Interviewer: The target is a winged helix-turn-helix transcriptional regulator from Brevibacterium, possibly just one domain of it: MLTITNHLDVMNRLGRAMADPTRSRILLMLLEGPNHPAVISRELGLSRSNVSNHLACLRDCGIVVAEPEGRKTRYEIADPHLTRALTALLETTLAVDQGASCIDPACSVPTRCKMEAGA

The starting design is an 82-residue minibinder: HLSLEEQAAILKQMLINLKNHYDLNRMFYYDYIDDLKAAKGDKKKEKKYRKEIKDLKTMMKNLKKQIKAVTKALKAVIAAMQ

Modelled complex:
Amino acid sequence: MLTITNHLDVMNRLGRAMADPTRSRILLMLLEGPNHPAVISRELGLSRSNVSNHLACLRDCGIVVAEPEGRKTRYEIADPHLTRALTALLETTLAVDQGASCIDPACSVPTRCKMEAGA
Amino acid sequence: HLSLEEQAAILKQMLINLKNHYDLNRMFYYDYIDDLKAAKGDKKKEKKYRKEIKDLKTMMKNLKKQIKAVTKALKAVIAAMQ
């Protein structure tokens, strides 16, 4: 098991995890407390395979942990510091130009737009 | 340019992650089996759950292939370190 303590690596891992809207919705549910994949799937209207892939990504980044509970698995935020940081992040107000988004083609931030690569 | 030690560490971590992902899909599979039983008589839910079970089986099959490939690569790296 590897412990990630490099601040740049921590920031980059968290950024990659939150870049997907579906993964962010799952993360927001886990901020409310530990949860089960079946509940997440039902509440968010996502297939279990979709939830499985996103939870695997969150675990691979070190953001969540999984605890077996008989035949079920309980997920929760891996570190209380992360819970506090994400909660504080939600208190933030971002001042942006009238509805522009970082994934909008008009946005100057280099991101992968949700359009297919087209190539 | 990664050292053999760095390659082995990366492959070990990949293997841990792949096995965890496989286990999660297996537990979802059991959850879906229970959901399918509970949805008896509801054809819309039965169809949905059968499709999800099929998707999970496909994902698990692919994860087993990846686990096998990463295990082989790790063994080769360890052998090269001797």
């Amino acid at each position: 098991m590897l412990t990630i303590t490099n601040h740049l690596d921590v920031m980059n891992r968290l950024g990659r995890a939150m870049a997907d809207p579906t993964r962010s919705r799952i993360l927001l549910m886990l901020l409310e407390g530990p949860n089960h994949p079946a509940v997440i799937s039902r509440e968010l209207g996502l297939s279990r395979s979709n939830v499985s892939n996103h939870l695997a990504c969150l675990r691979d980044c070190g953001i969540v942990v999984a605890e077996p509970e008989g035949r079920k698995t309980r997920y929760e935020i891996a570190d209380p510091h992360l819970t506090r940081a994400l909660t504080a992040l939600l208190e933030t107000t971002l001042a942006v130009d009238q509805g522009a988004s970082c994934i909008d083609p008009a946005c100057s931030v280099p991101t992968r737009c949700k359009m297919e690569a087209g190539a | 340019h990664l050292s053999l030690e760095e390659q082995a560490a990366i492959l070990k971590q990949m293997l841990i992650n792949l096995k965890n992902h496989y286990d999660l899909n297996r537990m979802f599979y059991y959850d879906y089996i229970d959901d399918l039983k509970a949805a008896k008589g509801d054809k819309k839910k039965e169809k949905k759950y059968r499709k999800e079970i099929k998707d999970l089986k496909t994902m698990m099959k692919n994860l087993k292939k990846q686990i096998k490939a990463v295990t082989k690569a790790l063994k080769a790296v360890i052998a090269a370190m001797q």

How does it sit on the target?

Designer: The prediction finds no reliable placement for it. All structures and outcomes here are computed, not measured in experiments. Each variant is compared with the template, meaning the best design so far.

Interviewer: Does D31->W, in the binder's first helix, bind better or worse than the template?

Designer: Worse, by prediction. A small acid gives way to a bulky aromatic, but neither version docks convincingly, so contacts can't explain the drop.

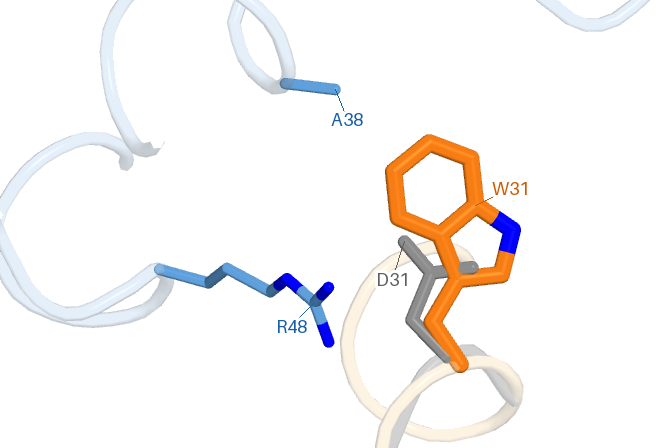
D31->W near target A38 and R48, with the old binder laid onto the new pose, the old side chain gray, the new one orange and target residues blue. The close-ups each come from a single predicted structure, whose polar contacts are dashed; the text goes by what most predictions agree on, which may be fewer bonds.

Interviewer: What's the binding outcome of D55->A, in the second helix?

Designer: No meaningful shift is predicted. Removing this negative charge leaves the binder's placement unresolved.

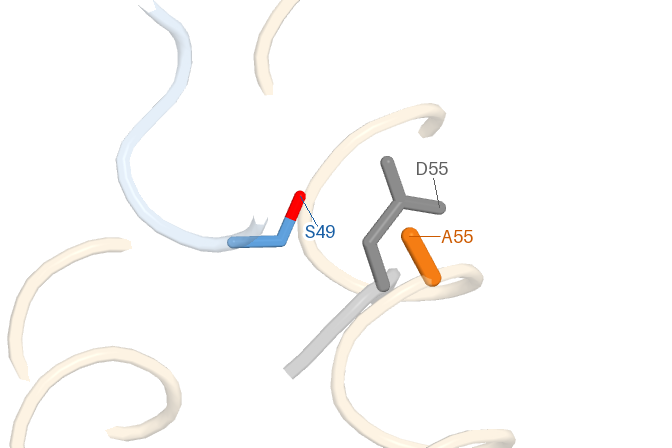
D55->A near target S49.

Interviewer: Does Q13->E favour or disfavour binding?

Designer: Neither, in the model. The new glutamate on the first helix finds no consistent partner on the target.

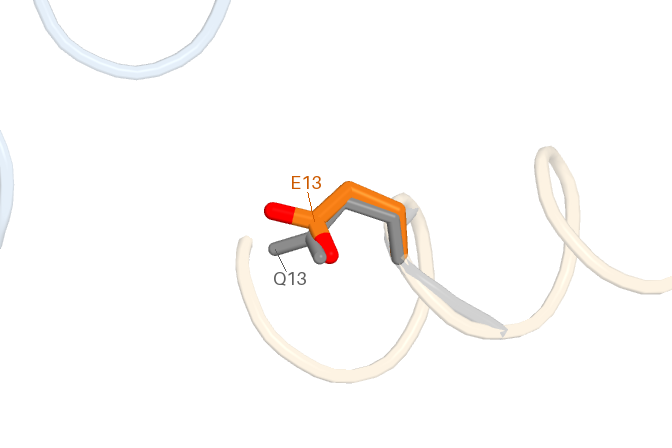
Q13->E, with the old binder laid onto the new pose and no target residue near enough to draw.

Interviewer: Would D35->E compromise the binder's hold?

Designer: Unlikely; the predicted hold stays about the same. This first-helix acid keeps its charge and gains a little reach, but the docking remains uncertain.

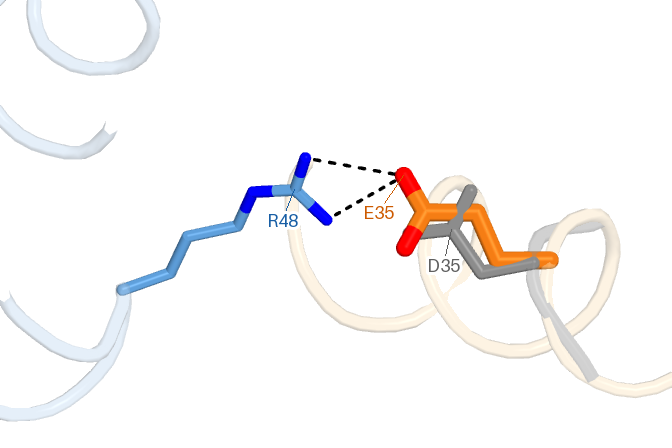
D35->E near target R48, with the old binder laid onto the new pose.

Interviewer: Does D31->N make the binder stickier?

Designer: No, it's predicted to be less sticky. Asparagine keeps roughly the shape of aspartate without its charge. Since tryptophan also does worse, the charge may matter, though there's no trustworthy pose to check that against.

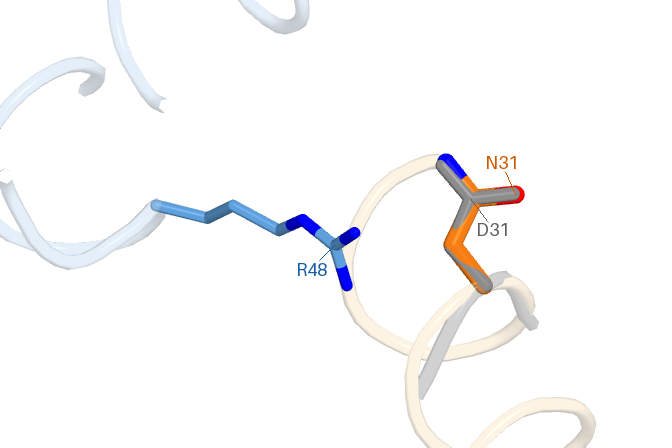
D31->N near target R48, with the old binder laid onto the new pose.

Interviewer: I'm considering the Y32->A variant. Is it better or worse than the template?

Designer: Far better; predicted binding improves greatly. The binder now settles into a defined position, with A32 on its first helix resting against target R48. I infer that tyrosine is too bulky there and alanine lets the surfaces meet. This variant becomes the template.

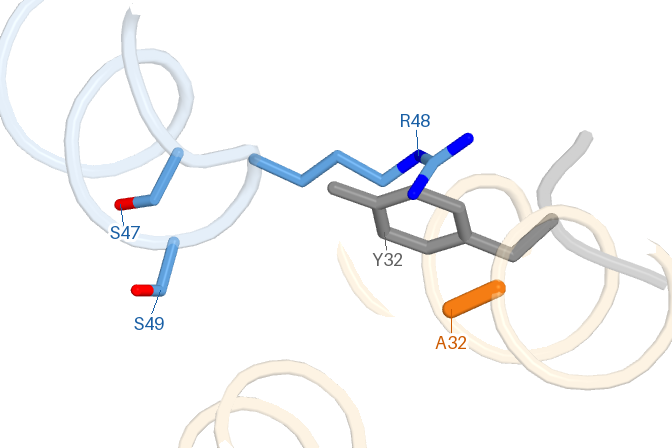
Y32->A beside target S47, R48 and S49.

Interviewer: What's the outcome of D31->W on this new template?

Designer: A large predicted reduction. The aspartate only grazes target R48, whereas tryptophan leans on target A38. Meanwhile, binder F28 loses target V51, and binder A32 loses target R48. The big ring seems to gain its contact by displacing its neighbours.

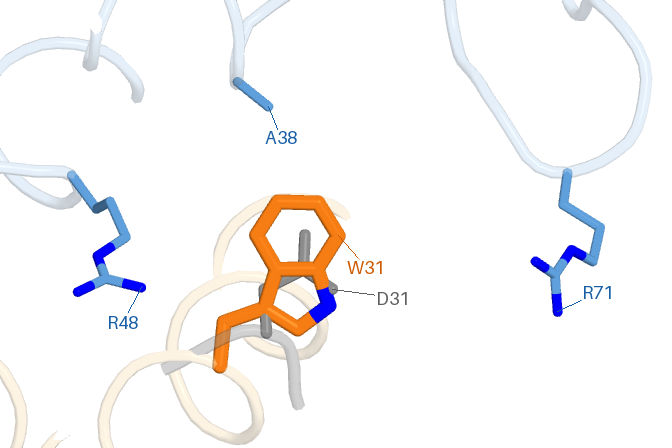
D31->W with target A38, R48 and R71.

Interviewer: Does F28->V, also in the first helix, favour or disfavour binding?

Designer: It strongly disfavours predicted binding. Phenylalanine nestles among target P37, A38, R48, V51 and S52, while valine reaches only P37 and R48. Binder L24 also loses target P37, and a new salt bridge from binder D34 to target R71 doesn't compensate. Valine is probably too short to fill the site.

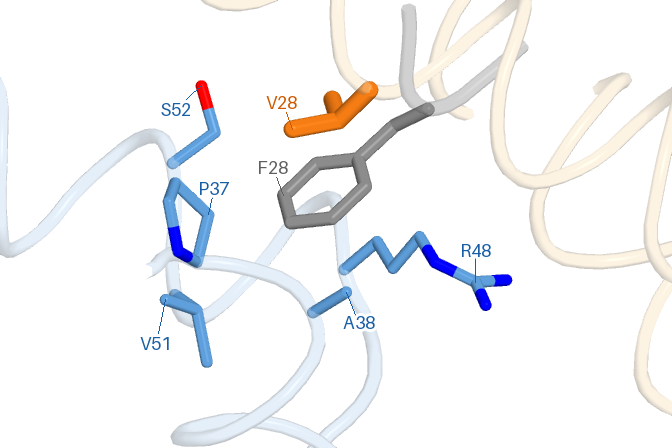
F28->V among target P37, A38, R48, V51 and S52.

Interviewer: Would A9->G compromise the hold?

Designer: Unlikely; the computed hold hardly changes. Neither residue keeps in contact with the target from this early part of the first helix. Glycine generally weakens helices, but no cost shows here.

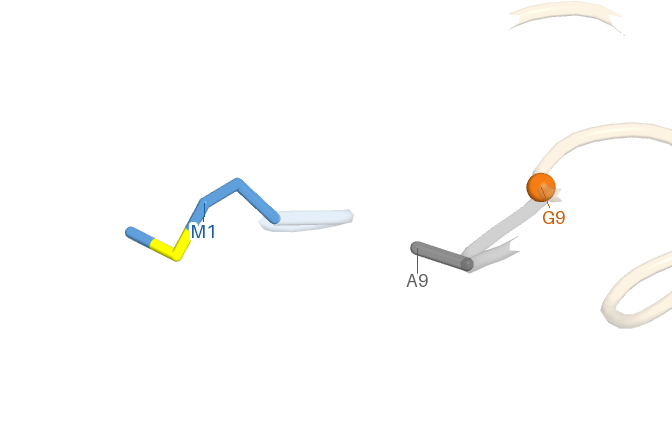
A9->G near target M1.

Interviewer: Does E52->W, in the second helix, make the binder stickier?

Designer: No, far less sticky in the prediction. The glutamate lies against target S47 and R48, forming a salt bridge with R48 and a hydrogen bond to its backbone. With tryptophan, the binder has no dependable placement. Losing that polar anchor is a likely cause, though bulk may contribute.

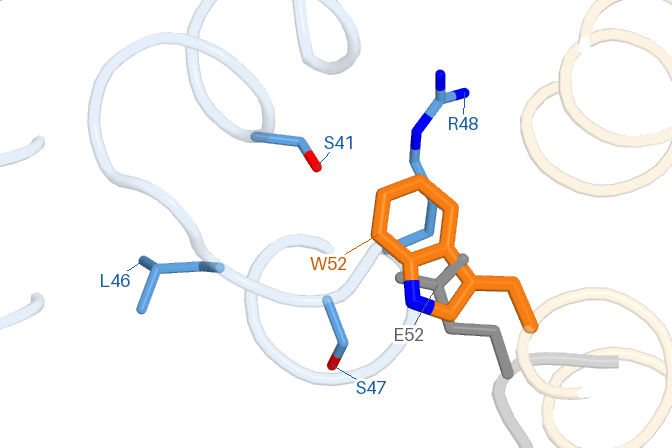
E52->W with target S41, L46, S47 and R48.

Interviewer: Is Q13->I better or worse than the template?

Designer: Neither; predicted binding is about the same. Glutamine has no lasting contact, and isoleucine just brushes M1 and L2 at the target's N-terminus. As with glutamate earlier, the position seems too peripheral to matter.

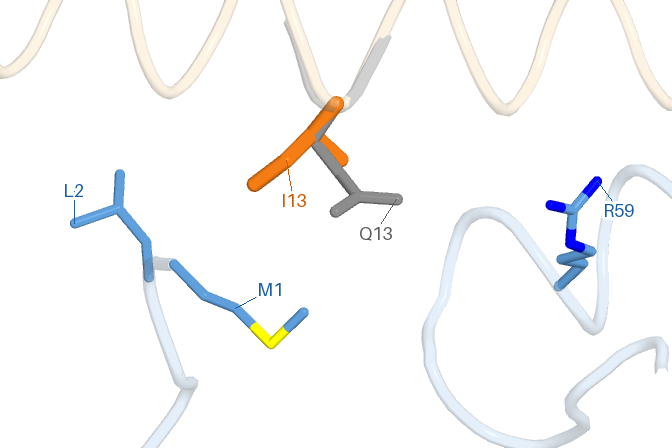
Q13->I with target M1, L2 and R59.

Interviewer: What's the binding outcome of F28->H?

Designer: A large reduction is predicted. Phenylalanine's fit against target P37, A38, R48, V51 and S52 gives way to a complex the model can't place reliably. Histidine keeps a ring but is smaller and polar, which suggests this site prefers a hydrophobic side chain.

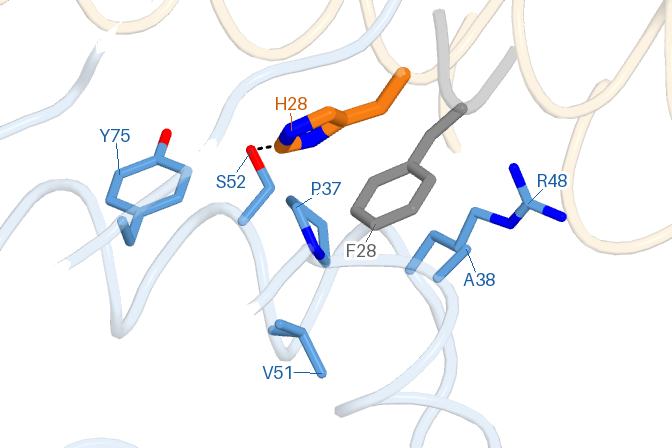
F28->H among target P37, A38, R48, V51, S52 and Y75.

Interviewer: Does A9->F favour or disfavour binding?

Designer: It does neither in the prediction. Unlike alanine, phenylalanine reaches target M1 and L2. Chain ends are often mobile, which may be why this hydrophobic contact earns nothing.

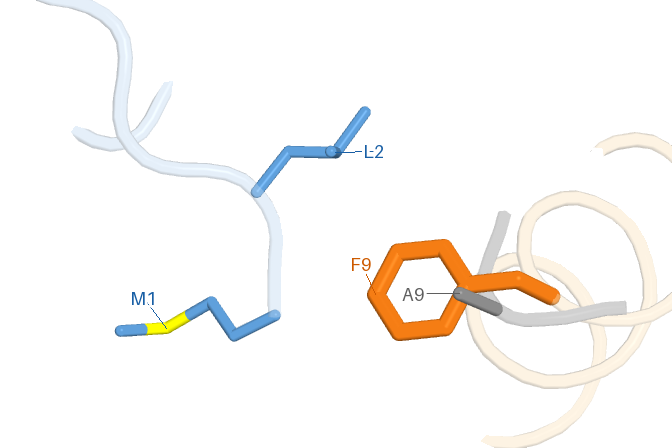
A9->F with target M1 and L2.

Interviewer: Would M27->E, in the first helix, compromise the hold?

Designer: Unlikely; the hold is predicted to tighten. Methionine only skims target R71. Glutamate lies along K72 in a target strand and hydrogen-bonds to T73, including its backbone. Binder D31 also gains a salt bridge to target K72, and binder L56 meets target R48, although binder E52 slips off target S47. A carboxylate plausibly suits this polar, basic stretch better than methionine. We carry it forward with A32.

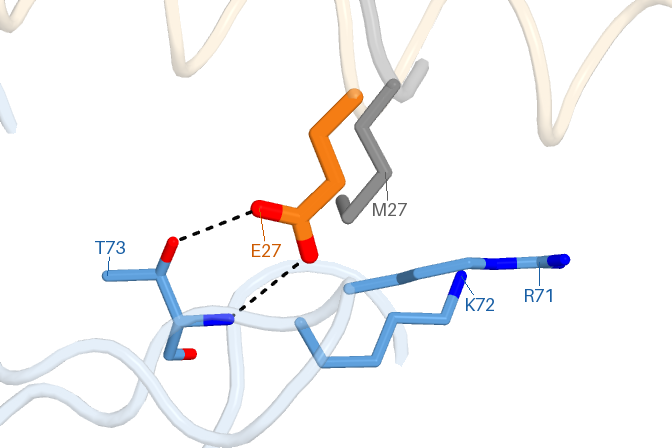
M27->E beside target R71, K72 and T73.

Interviewer: With E27 in place, does D31->W make the binder stickier?

Designer: No, it's modelled as far less sticky. The aspartate forms a salt bridge with target K72, whereas tryptophan can only rest against that lysine. Together with the earlier variants, this points to a need for a small acid at 31.

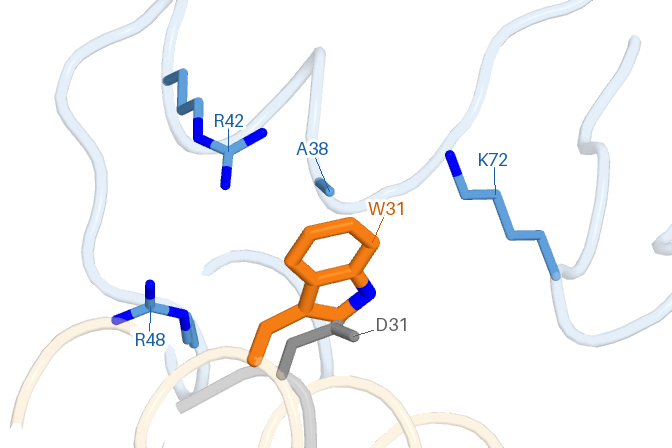
D31->W with target A38, R42, R48 and K72.

Interviewer: What about F28->L, better or worse than the template?

Designer: Better; predicted binding improves. In this template, phenylalanine touches target P37, R48, V51 and S52. Leucine gives up V51, keeps the rest and adds A38. Binder E27 settles against target T73, and binder D31 trades target K72 for salt bridges with R42 and R48. Leucine is longer than valine and less polar than histidine, so it may fill the site while letting its neighbours seat better. It joins A32 and E27 in the template.

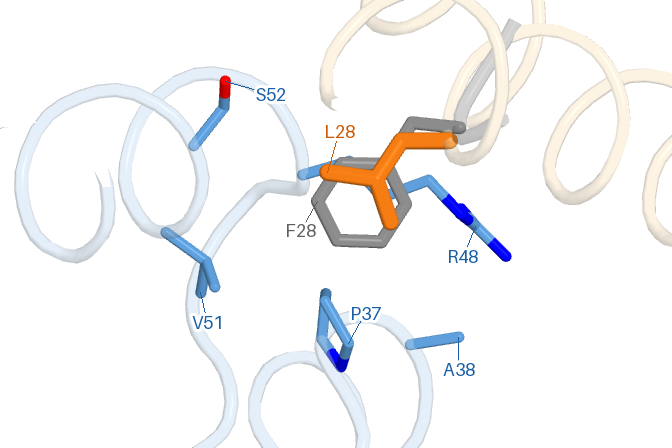
F28->L among target P37, A38, R48, V51 and S52.

Interviewer: What's the outcome of L24->F, one helical turn away?

Designer: A large reduction in predicted binding. Leucine fits between target P37, S52, L55 and Y75, but with phenylalanine the docking becomes unreliable. Both are hydrophobic, so the pocket probably can't accommodate the larger, rigid ring.

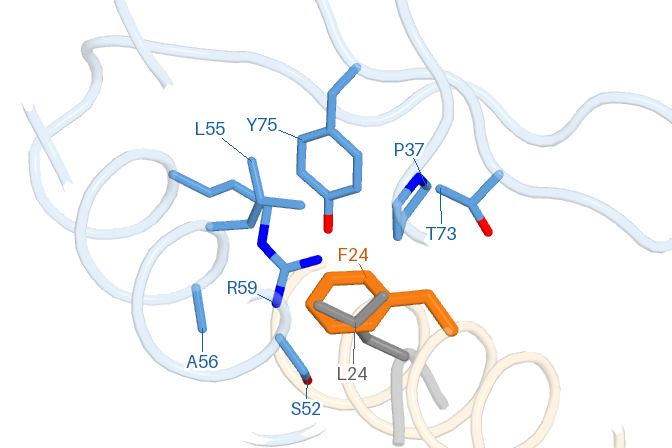
L24->F with target P37, S52, L55, A56, R59, T73 and Y75.

Interviewer: Does L63->W, in the second helix, favour or disfavour binding?

Designer: It strongly disfavours it, by prediction. Leucine makes no regular target contact, and tryptophan only grazes target A56. On the binder's first helix, N17 loses target D60, and H21 swaps its hydrogen bonds to target S52 and N53 for one to D60. The added bulk appears to push that helix out of position.

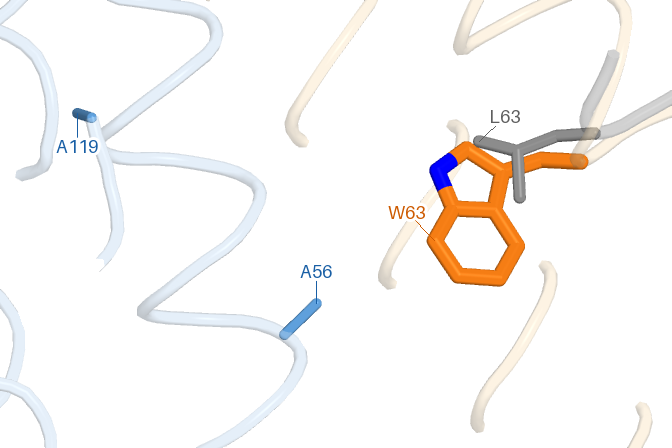
L63->W with target A56 and A119.

Interviewer: Would N20->Y, in the first helix, compromise the hold?

Designer: Unlikely; the expected hold stays about the same. Asparagine rests on target R59, and tyrosine extends that contact to A66. Binder N17 gains a hydrogen bond to target R59, while binder H21 loses its packing against target N53. The changes may cancel, and the template keeps N20.

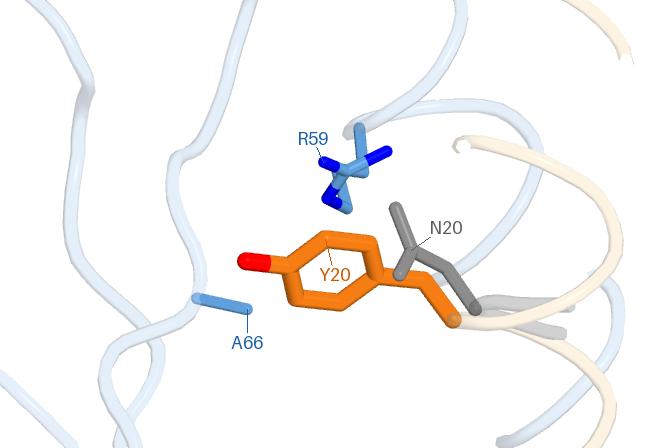
N20->Y with target R59 and A66.

Interviewer: Which design comes out best overall?

Designer: The one combining Y32->A, M27->E and F28->L. It has a confidently modelled interface and is predicted to bind far better than the start. Its sequence is: HLSLEEQAAILKQMLINLKNHYDLNRELYYDAIDDLKAAKGDKKKEKKYRKEIKDLKTMMKNLKKQIKAVTKALKAVIAAMQ

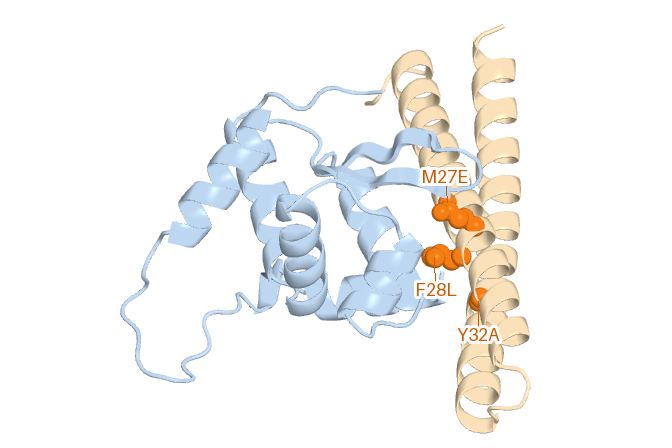
The whole final complex, with the target pale blue, the binder pale orange and side chains that differ from the start as orange spheres.

Interviewer: So what does this target want from a binder?

Designer: The predictions favour a closely fitted hydrophobic centre on the first helix. Binder L24 sits among target P37, S52, L55 and Y75, and binder L28 among target P37, A38, R48 and S52. Position 32 does well with a small side chain, alanine, against target R48.

Around that centre they favour acids. Binder E27 hydrogen-bonds to target T73, binder D31 and D35 pair with target R42 and R48, and binder E52 grips R48 from the second helix.

Binder H21 and N25 add hydrogen bonds to target S52, with H21 also bonding to N53. Binder N17 and N20 touch target D60 and R59 respectively, and binder L56 and M59 cover target S49. Of these supporting positions, only 20 is varied, and it tolerates tyrosine.

The predictions argue against the aromatics tried at binder positions 24, 31, 32, 52 and 63, against valine or histidine at 28, and against removing the charge at 31. Reaching for the target's N-terminus from position 9 or 13 brings no predicted gain.